# Reading the interface of a minibinder

The target is a pyridoxamine 5'-phosphate oxidase N-terminal domain-containing protein from a Chloroflexota bacterium, and the starting design is an 85-residue minibinder.

Target: MFEMRAEVLRAFFEQPYSGVLATLRRDSTPYTIPLWYLWEGVVPDDMHPADNPPEGHIWLTGSPTRIWCKHLLNNNSMSFCVDTAGPPSQHVGIDGTVEPHMPDELDIWPIMRRIVEKYFGRGDPANDEAVEGYLTMMQSEVRMLFKVTPHRWRAVDLSELGAGRGR

Starting design: MTRLERRKARQKREEEEINELKGTENTPERRQRREVYEYQDKHGEPTLTEEEALELAKKIIEKFKGNGRNLIVFLINFFIDLDPD

The two are predicted to dock like this:
């Protein structure tokens, strides 16, 4: 089994890799959509996805007008897969449930900013105008967060399959 | 679909959702869902015009040139409601 090591997973969460969310329609058929996410929590040094998993949650950002958000408000069961989309091949999968959070009970904007900065590139002042523009667009409508509680993890690292191929 | 047709479809779906929730009182999950939709109904007026949103989007599209996957996530997040359940 090519289980991802703890330090690799910690670095993986920091990369601007988008994931694919799976939700359930009211008739229990599946729906998928690509999304950004933010991890918060602790990856134990002796992490194993099945036996000693990461401890924390994932944030997804949306709005009550989005179809996938309506799915989650009706049925909070979900699955989410984030991959590198190429060599070296790595992916992280999560099955879990969500809780919605609205601006009247959670100050969502610090979390929104952290999501945007992750995907635009942290610590690069050349991105500041774009980050503020995107946050302005987000603020132009009702926004919300879903807090994902993971129940089951997959964390796969196949990068070493190519590592000895220098010649 | 025209803007008027999209607005009418949204209003119909929202009305159906509210009517469904009236029959599902008394669970924390159903109350929470109802409160989300009530918040959206109360505060959902857009604060940018279409022109202002497009102008900001042009700047963001330029930033994601060469990163098609994250460009798609951006566009879906703000511009596409793909499944008319």
């Amino acid at each position: 089994m090519f289980e991802m090591r703890a330090e690799v997973l910690r670095a993986f969460f920091e990369q601007p890799y988008s994931g694919v969310l799976a939700t359930l329609r009211r008739d229990s058929t599946p729906y998928t959509i690509p999304l950004w996410y933010l991890w918060e929590g602790v990856v134990p040094d002796d992490m194993h996805p099945a036996d000693n998993p990461p401890e924390g949650h994932i944030w997804l950002t949306g709005s009550p007008t989005r179809i996938w958000c309506k799915h989650l408000l009706n049925n909070n069961s979900m699955s989410f897969c984030v991959d590198t989309a190429g060599p070296p091949s790595q992916h992280v999968g999560i099955d879990g449930t969500v809780e919605p959070h609205m601006p009247d009970e959670l100050d969502i904007w610090p979390i929104m900013r952290r999501i945007v900065e992750k995907y635009f590139g942290r610590g690069d002042p050349a991105n500041d105008e774009a980050v503020e523009g995107y946050l302005t667009m987000m603020q132009s409508e009702v926004r919300m967060l879903f807090k994902v509680t993971p129940h089951r993890w997959r964390a796969v690292d196949l990068s070493e399959l190519g590592a000895g191929r220098g010649r | 679909m025209t803007r008027l047709e999209r607005r009418k479809a949204r209003q119909k779906r929202e009305e159906e959702e509210i009517n469904e929730l009236k029959g599902t009182e008394n669970t924390p999950e159903r109350r929470q869902r109802r409160e989300v939709y009530e918040y959206q109904d109360k505060h959902g007026e857009p604060t940018l015009t279409e022109e202002e949103a497009l102008e900001l989007a042009k700047k963001i599209i330029e930033k994601f040139k060469g990163n098609g996957r994250n460009l798609i996530v951006f566009l879906i997040n703000f511009f596409i409601d793909l499944d008319p359940d």

The binder's helix 2 lies against target P64, L73 and M102, helix 3 against target F120 and M137, and helix 4 against target I33 through W36, R66 and Y134. All structures and outcomes here are computed predictions, untested by experiment.

Each mutant is made from the best design so far and compared with it. Edited residues belong to the binder, and the partners they touch belong to the target.

## 1. I76→Q/D85→E

Problem: I76 in helix 4 rests on target I33 and P34, and the terminal D85 pairs with target R25. Is this mutant predicted to bind less well than the start?

Solution: Yes, less well, so the start stays. The mutant cannot be placed reliably. Polar glutamine may suit the nonpolar patch poorly, though either edit could be responsible.

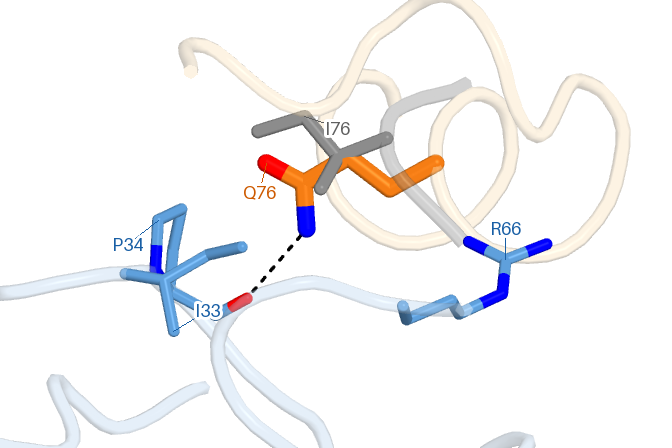
I76→Q near target I33, P34 and R66, with the old side chain gray, the new one orange and target residues blue. Each close-up shows one of several predicted models, with close polar atoms joined by dashes; the description keeps to bonds found in a majority of the models.

## 2. R33→I/L48→H

Problem: R33 in helix 2 touches target L73 and N74, hydrogen-bonding to the L73 backbone. Loop residue L48 meets target M137 and S140. Where does this mutant stand in predicted binding?

Solution: Behind the start. I33 loses the hydrogen bond and only grazes L73, while H48 keeps just S140. Thinner packing at either site may explain the decline.

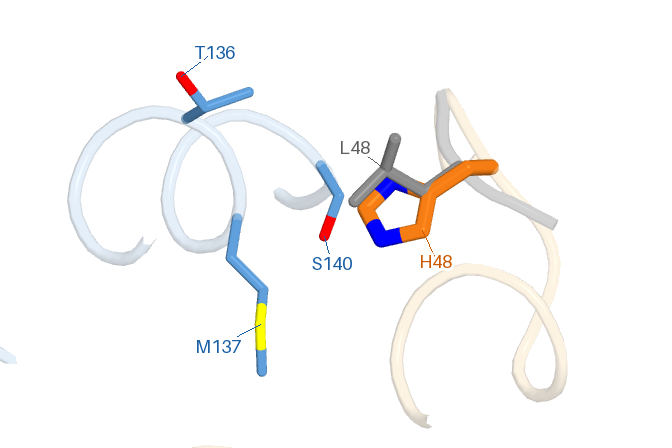
L48→H beside target T136, M137 and S140.

## 3. Y39→W/F78→D

Problem: Y39 in helix 2 covers target M102, P103, D104 and V142. F78 in helix 4 nestles among target Y134, M137 and M138. How do these edits rate for predicted binding?

Solution: Very harmful, most likely. No dependable bound arrangement emerges. Burying a charge among nonpolar side chains is probably costly, and the bulkier tryptophan may contribute.

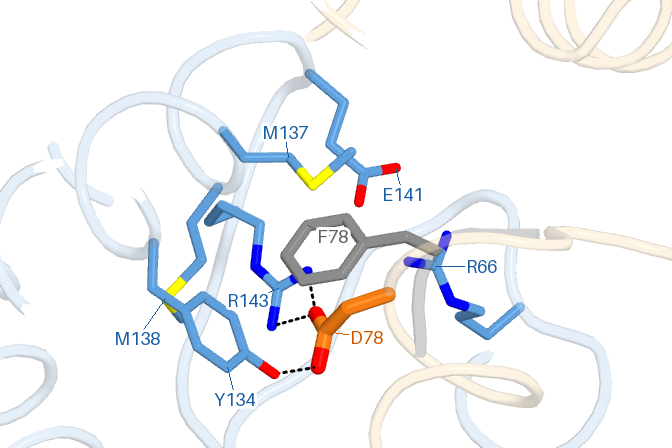
F78→D among target Y134, M137 and M138.

## 4. R33→M

Problem: R33 in helix 2 lies against target L73 and N74 and bonds to the L73 backbone. Should we expect methionine to boost binding?

Solution: No, expect little change, and the start stays. M33 keeps the packing without the hydrogen bond, suggesting that the bond is dispensable.

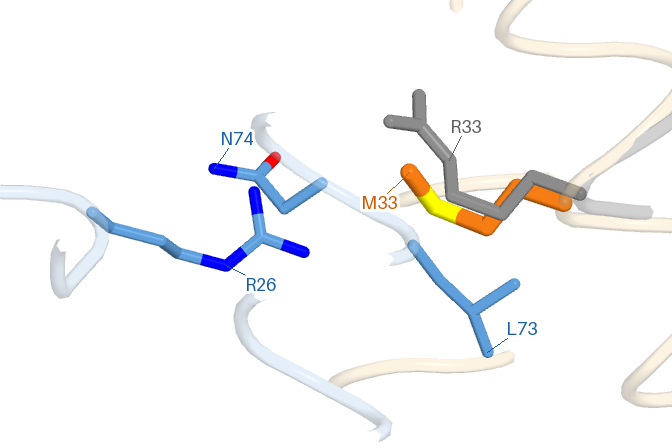
R33→M near target R26, L73 and N74.

## 5. N77→D

Problem: N77 in helix 4 hydrogen-bonds to target Y134 and R143 and, through its backbone, to R66. Is this mutant predicted to bind less well than the start?

Solution: No, better, and the edit is carried forward. D77 keeps the Y134 and backbone bonds and forms salt bridges with R66 and R143. A negative charge between two arginines apparently outweighs the salt bridges lost by binder E17 and E20.

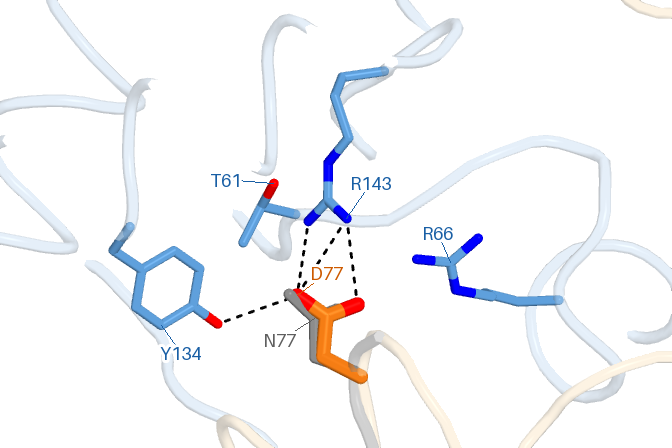
N77→D among target R66, Y134 and R143.

## 6. V36→I/F78→E

Problem: V36 in helix 2 sits among target P64, L73, P100, M102 and M144, while F78 contacts target Y134, M137 and M138. Where does this mutant stand in predicted binding?

Solution: Far behind the best design so far, with no trustworthy placement. Glutamate probably fares badly among nonpolar neighbours, as aspartate may, and isoleucine could crowd the valine's site.

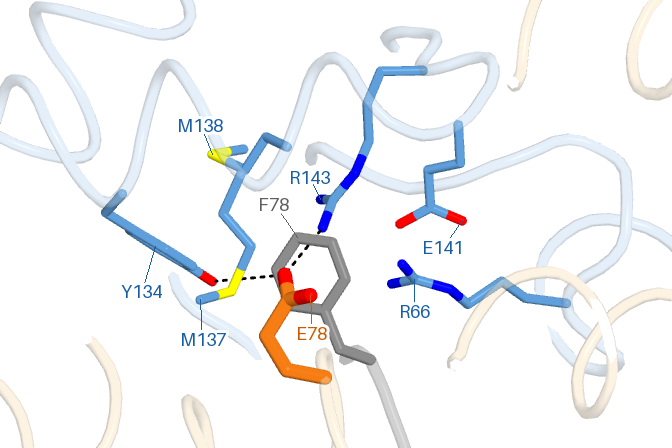
F78→E among target Y134, M137 and M138.

## 7. K63→N/L82→Q

Problem: K63 in helix 3 now forms a salt bridge with target E129, and L82 in the tail leans on target R66. How do these edits rate for predicted binding?

Solution: Beneficial, most likely, and both are kept. N63 touches E129 without the salt bridge. Q82 stays against R66 and adds a hydrogen bond to target T65. That bond may help, but neither edit is tested alone.

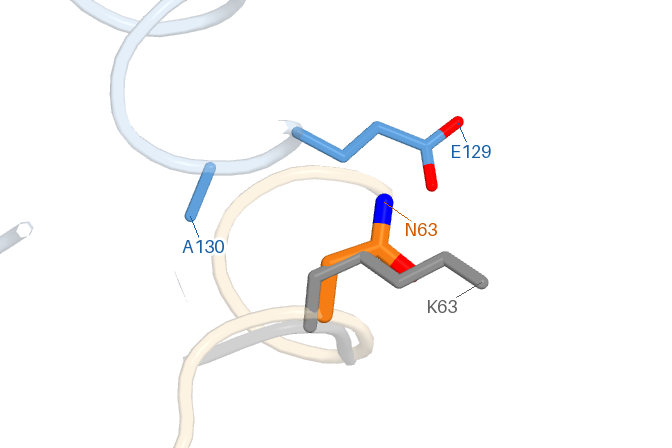
K63→N beside target E129 and A130.

## 8. Y37→W/V73→F

Problem: Y37 in helix 2 touches target L73, and V73 in helix 4 fits against target P34, L35 and W36. Should we expect these edits to boost binding?

Solution: No, expect a steep decline. W37 hardly reaches L73, F73 loses L35, and binder N70 loses its hydrogen bond to target W36. The larger side chains may prevent close seating.

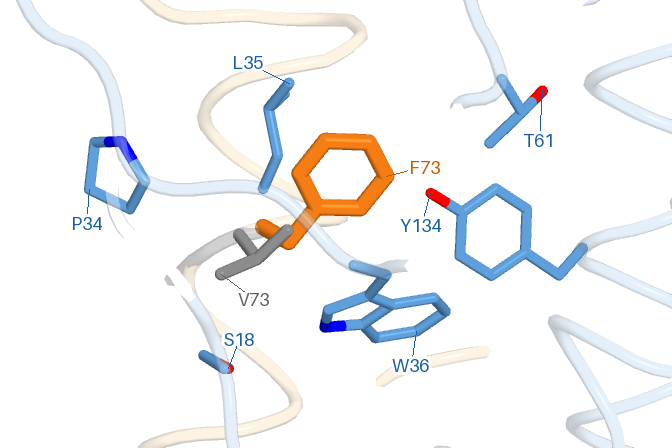
V73→F near target P34, L35 and W36.

## 9. G44→M/F78→V

Problem: Loop residue G44 brushes target V142, while F78 contacts target Y134, M137, M138 and E141. Is this mutant predicted to bind less well than the best design so far?

Solution: Yes, far less well. M44 finds no lasting partner, and V78 retains only M137. Valine seems too small for this site, although replacing a flexible glycine could also strain the loop.

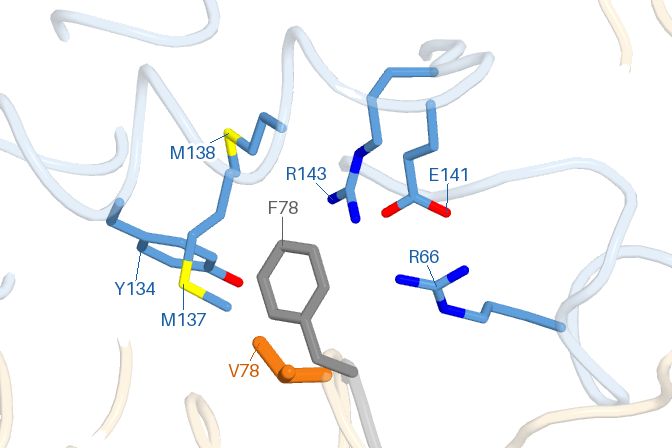
F78→V among target Y134, M137, M138 and E141.

## 10. V36→K/T47→I

Problem: V36 occupies the nonpolar patch around target P64 and M102, and loop residue T47 hydrogen-bonds to the target's S140 backbone. Where does this mutant stand in predicted binding?

Solution: Far behind, and its position on the target is uncertain. Lysine presumably brings charge into an oily site, while isoleucine lacks threonine's hydrogen-bonding hydroxyl.

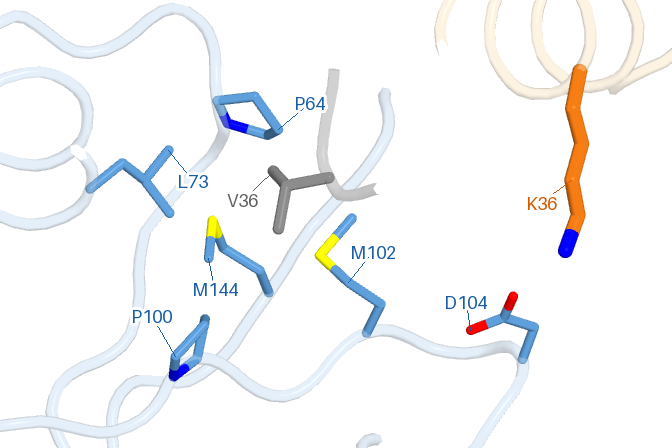
V36→K, laid onto the earlier design's pose, near target P64, L73, M102 and M144.

## 11. A53→K/I76→Y

Problem: A53 in helix 3 scarcely reaches target M137, and I76 rests on target I33 and P34. How do these edits rate for predicted binding?

Solution: Beneficial, most likely, and both are carried forward. K53 lies against M137, and Y76 keeps I33 and P34, although binder Q82 loses its bond to target T65. Lysine's long stem, tyrosine's broad ring or both may improve packing.

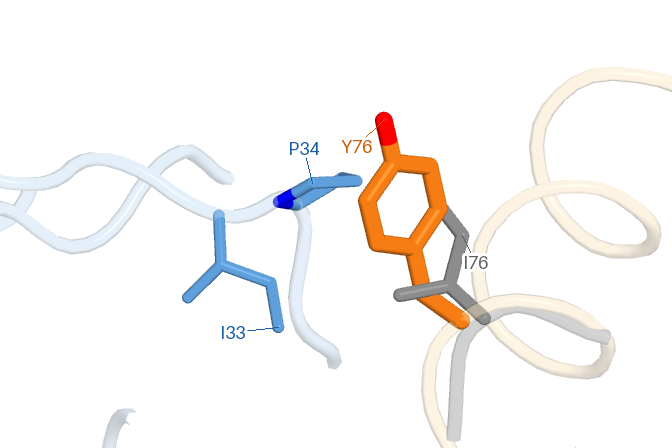
I76→Y beside target I33 and P34.

## 12. L56→F

Problem: L56 in helix 3 contacts target T136 and M137. Should we expect phenylalanine to boost binding?

Solution: No, expect a decline, so leucine stays. F56 keeps both partners and adds target G133. The contacts do not explain this result.

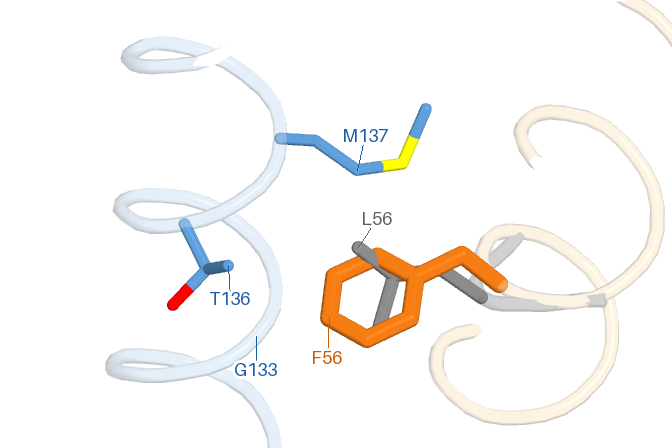
L56→F near target G133, T136 and M137.

## 13. Y39→M/D81→S

Problem: Y39 covers target M102 through D104 and V142. D81 in the tail touches target I33 and I67, hydrogen-bonding to Y31 and the I67 and W68 backbones. Is this mutant predicted to bind less well than the best design so far?

Solution: Yes, far less well. M39 loses V142, and S81 keeps only a backbone-to-backbone bond with I67. The lost aspartate network is a plausible cause, as is the missing ring.

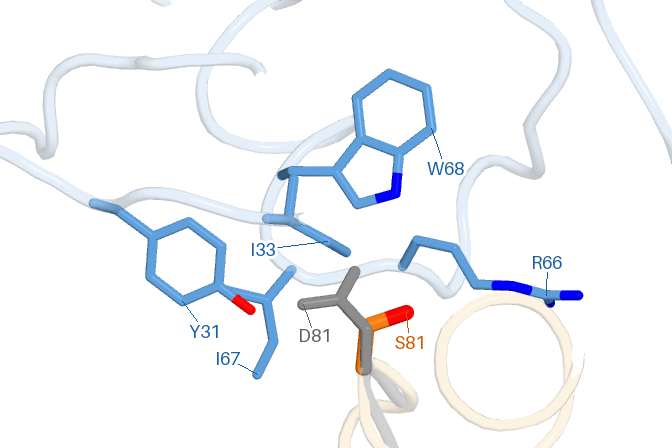
D81→S among target Y31, I33, I67 and W68.

## 14. Q40→G/F78→L

Problem: Q40 in helix 2 meets target P64 and V142, while F78 contacts target Y134, M137 and M138. Where does this mutant stand in predicted binding?

Solution: Far behind the best design so far. G40 only skims V142, and L78 loses M138. Even leucine may underfill the site, and glycine may also destabilize helix 2.

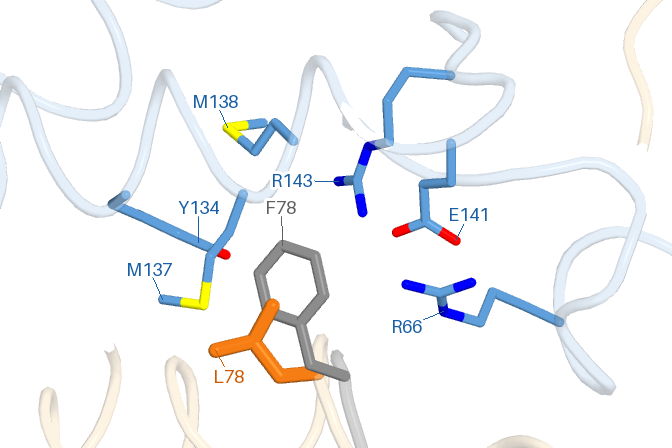
F78→L among target Y134, M137 and M138.

## 15. R13→K/E29→Q

Problem: Neither R13 in helix 1 nor E29 in helix 2 touches the target consistently. How do these edits rate for predicted binding?

Solution: Neutral, most likely, and neither is kept. K13 remains unengaged, while Q29 bonds to the target's N74 backbone and touches N76. Binder E17 loses a salt bridge with target R26, perhaps offsetting that gain.

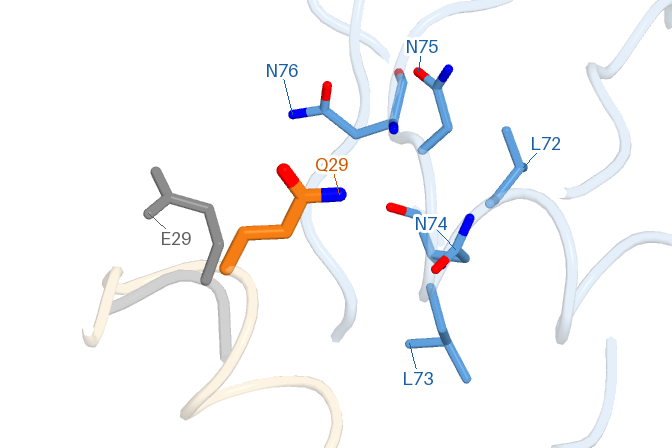
E29→Q near target N74 and N76.

## The final design

The overall best is mutant 11, which carries A53→K/K63→N/I76→Y/N77→D/L82→Q and is predicted to bind far better than the start.

Final design: MTRLERRKARQKREEEEINELKGTENTPERRQRREVYEYQDKHGEPTLTEEEKLELAKKIIENFKGNGRNLIVFLYDFFIDQDPD

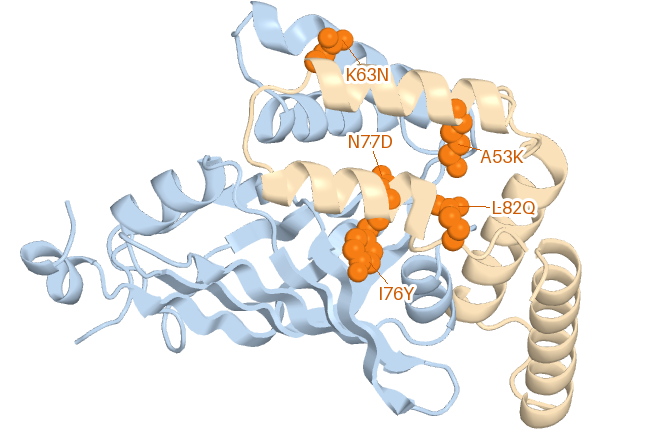
The final complex, with the target pale blue, the binder pale orange and side chains that differ from the start as orange spheres.

## What this target wants

The clearest preference in the predictions is for aspartate at binder position 77, facing target R66 and R143. They also favor N63 with Q82, and K53 with Y76, though only as pairs.

On the binder's packing face, they favor leucine over phenylalanine at 56. They also appear to favor compact valines at 36 and 73, tyrosine at 39, and phenylalanine at 78 against target Y134, M137 and M138. Binder T47 and D81 seem worth keeping for their hydrogen bonds to the target's backbone. Except at 56, these readings rest on paired edits.

The predictions argue against putting charge at binder positions 36 or 78, shrinking F78, or adding bulk where a small side chain already fits.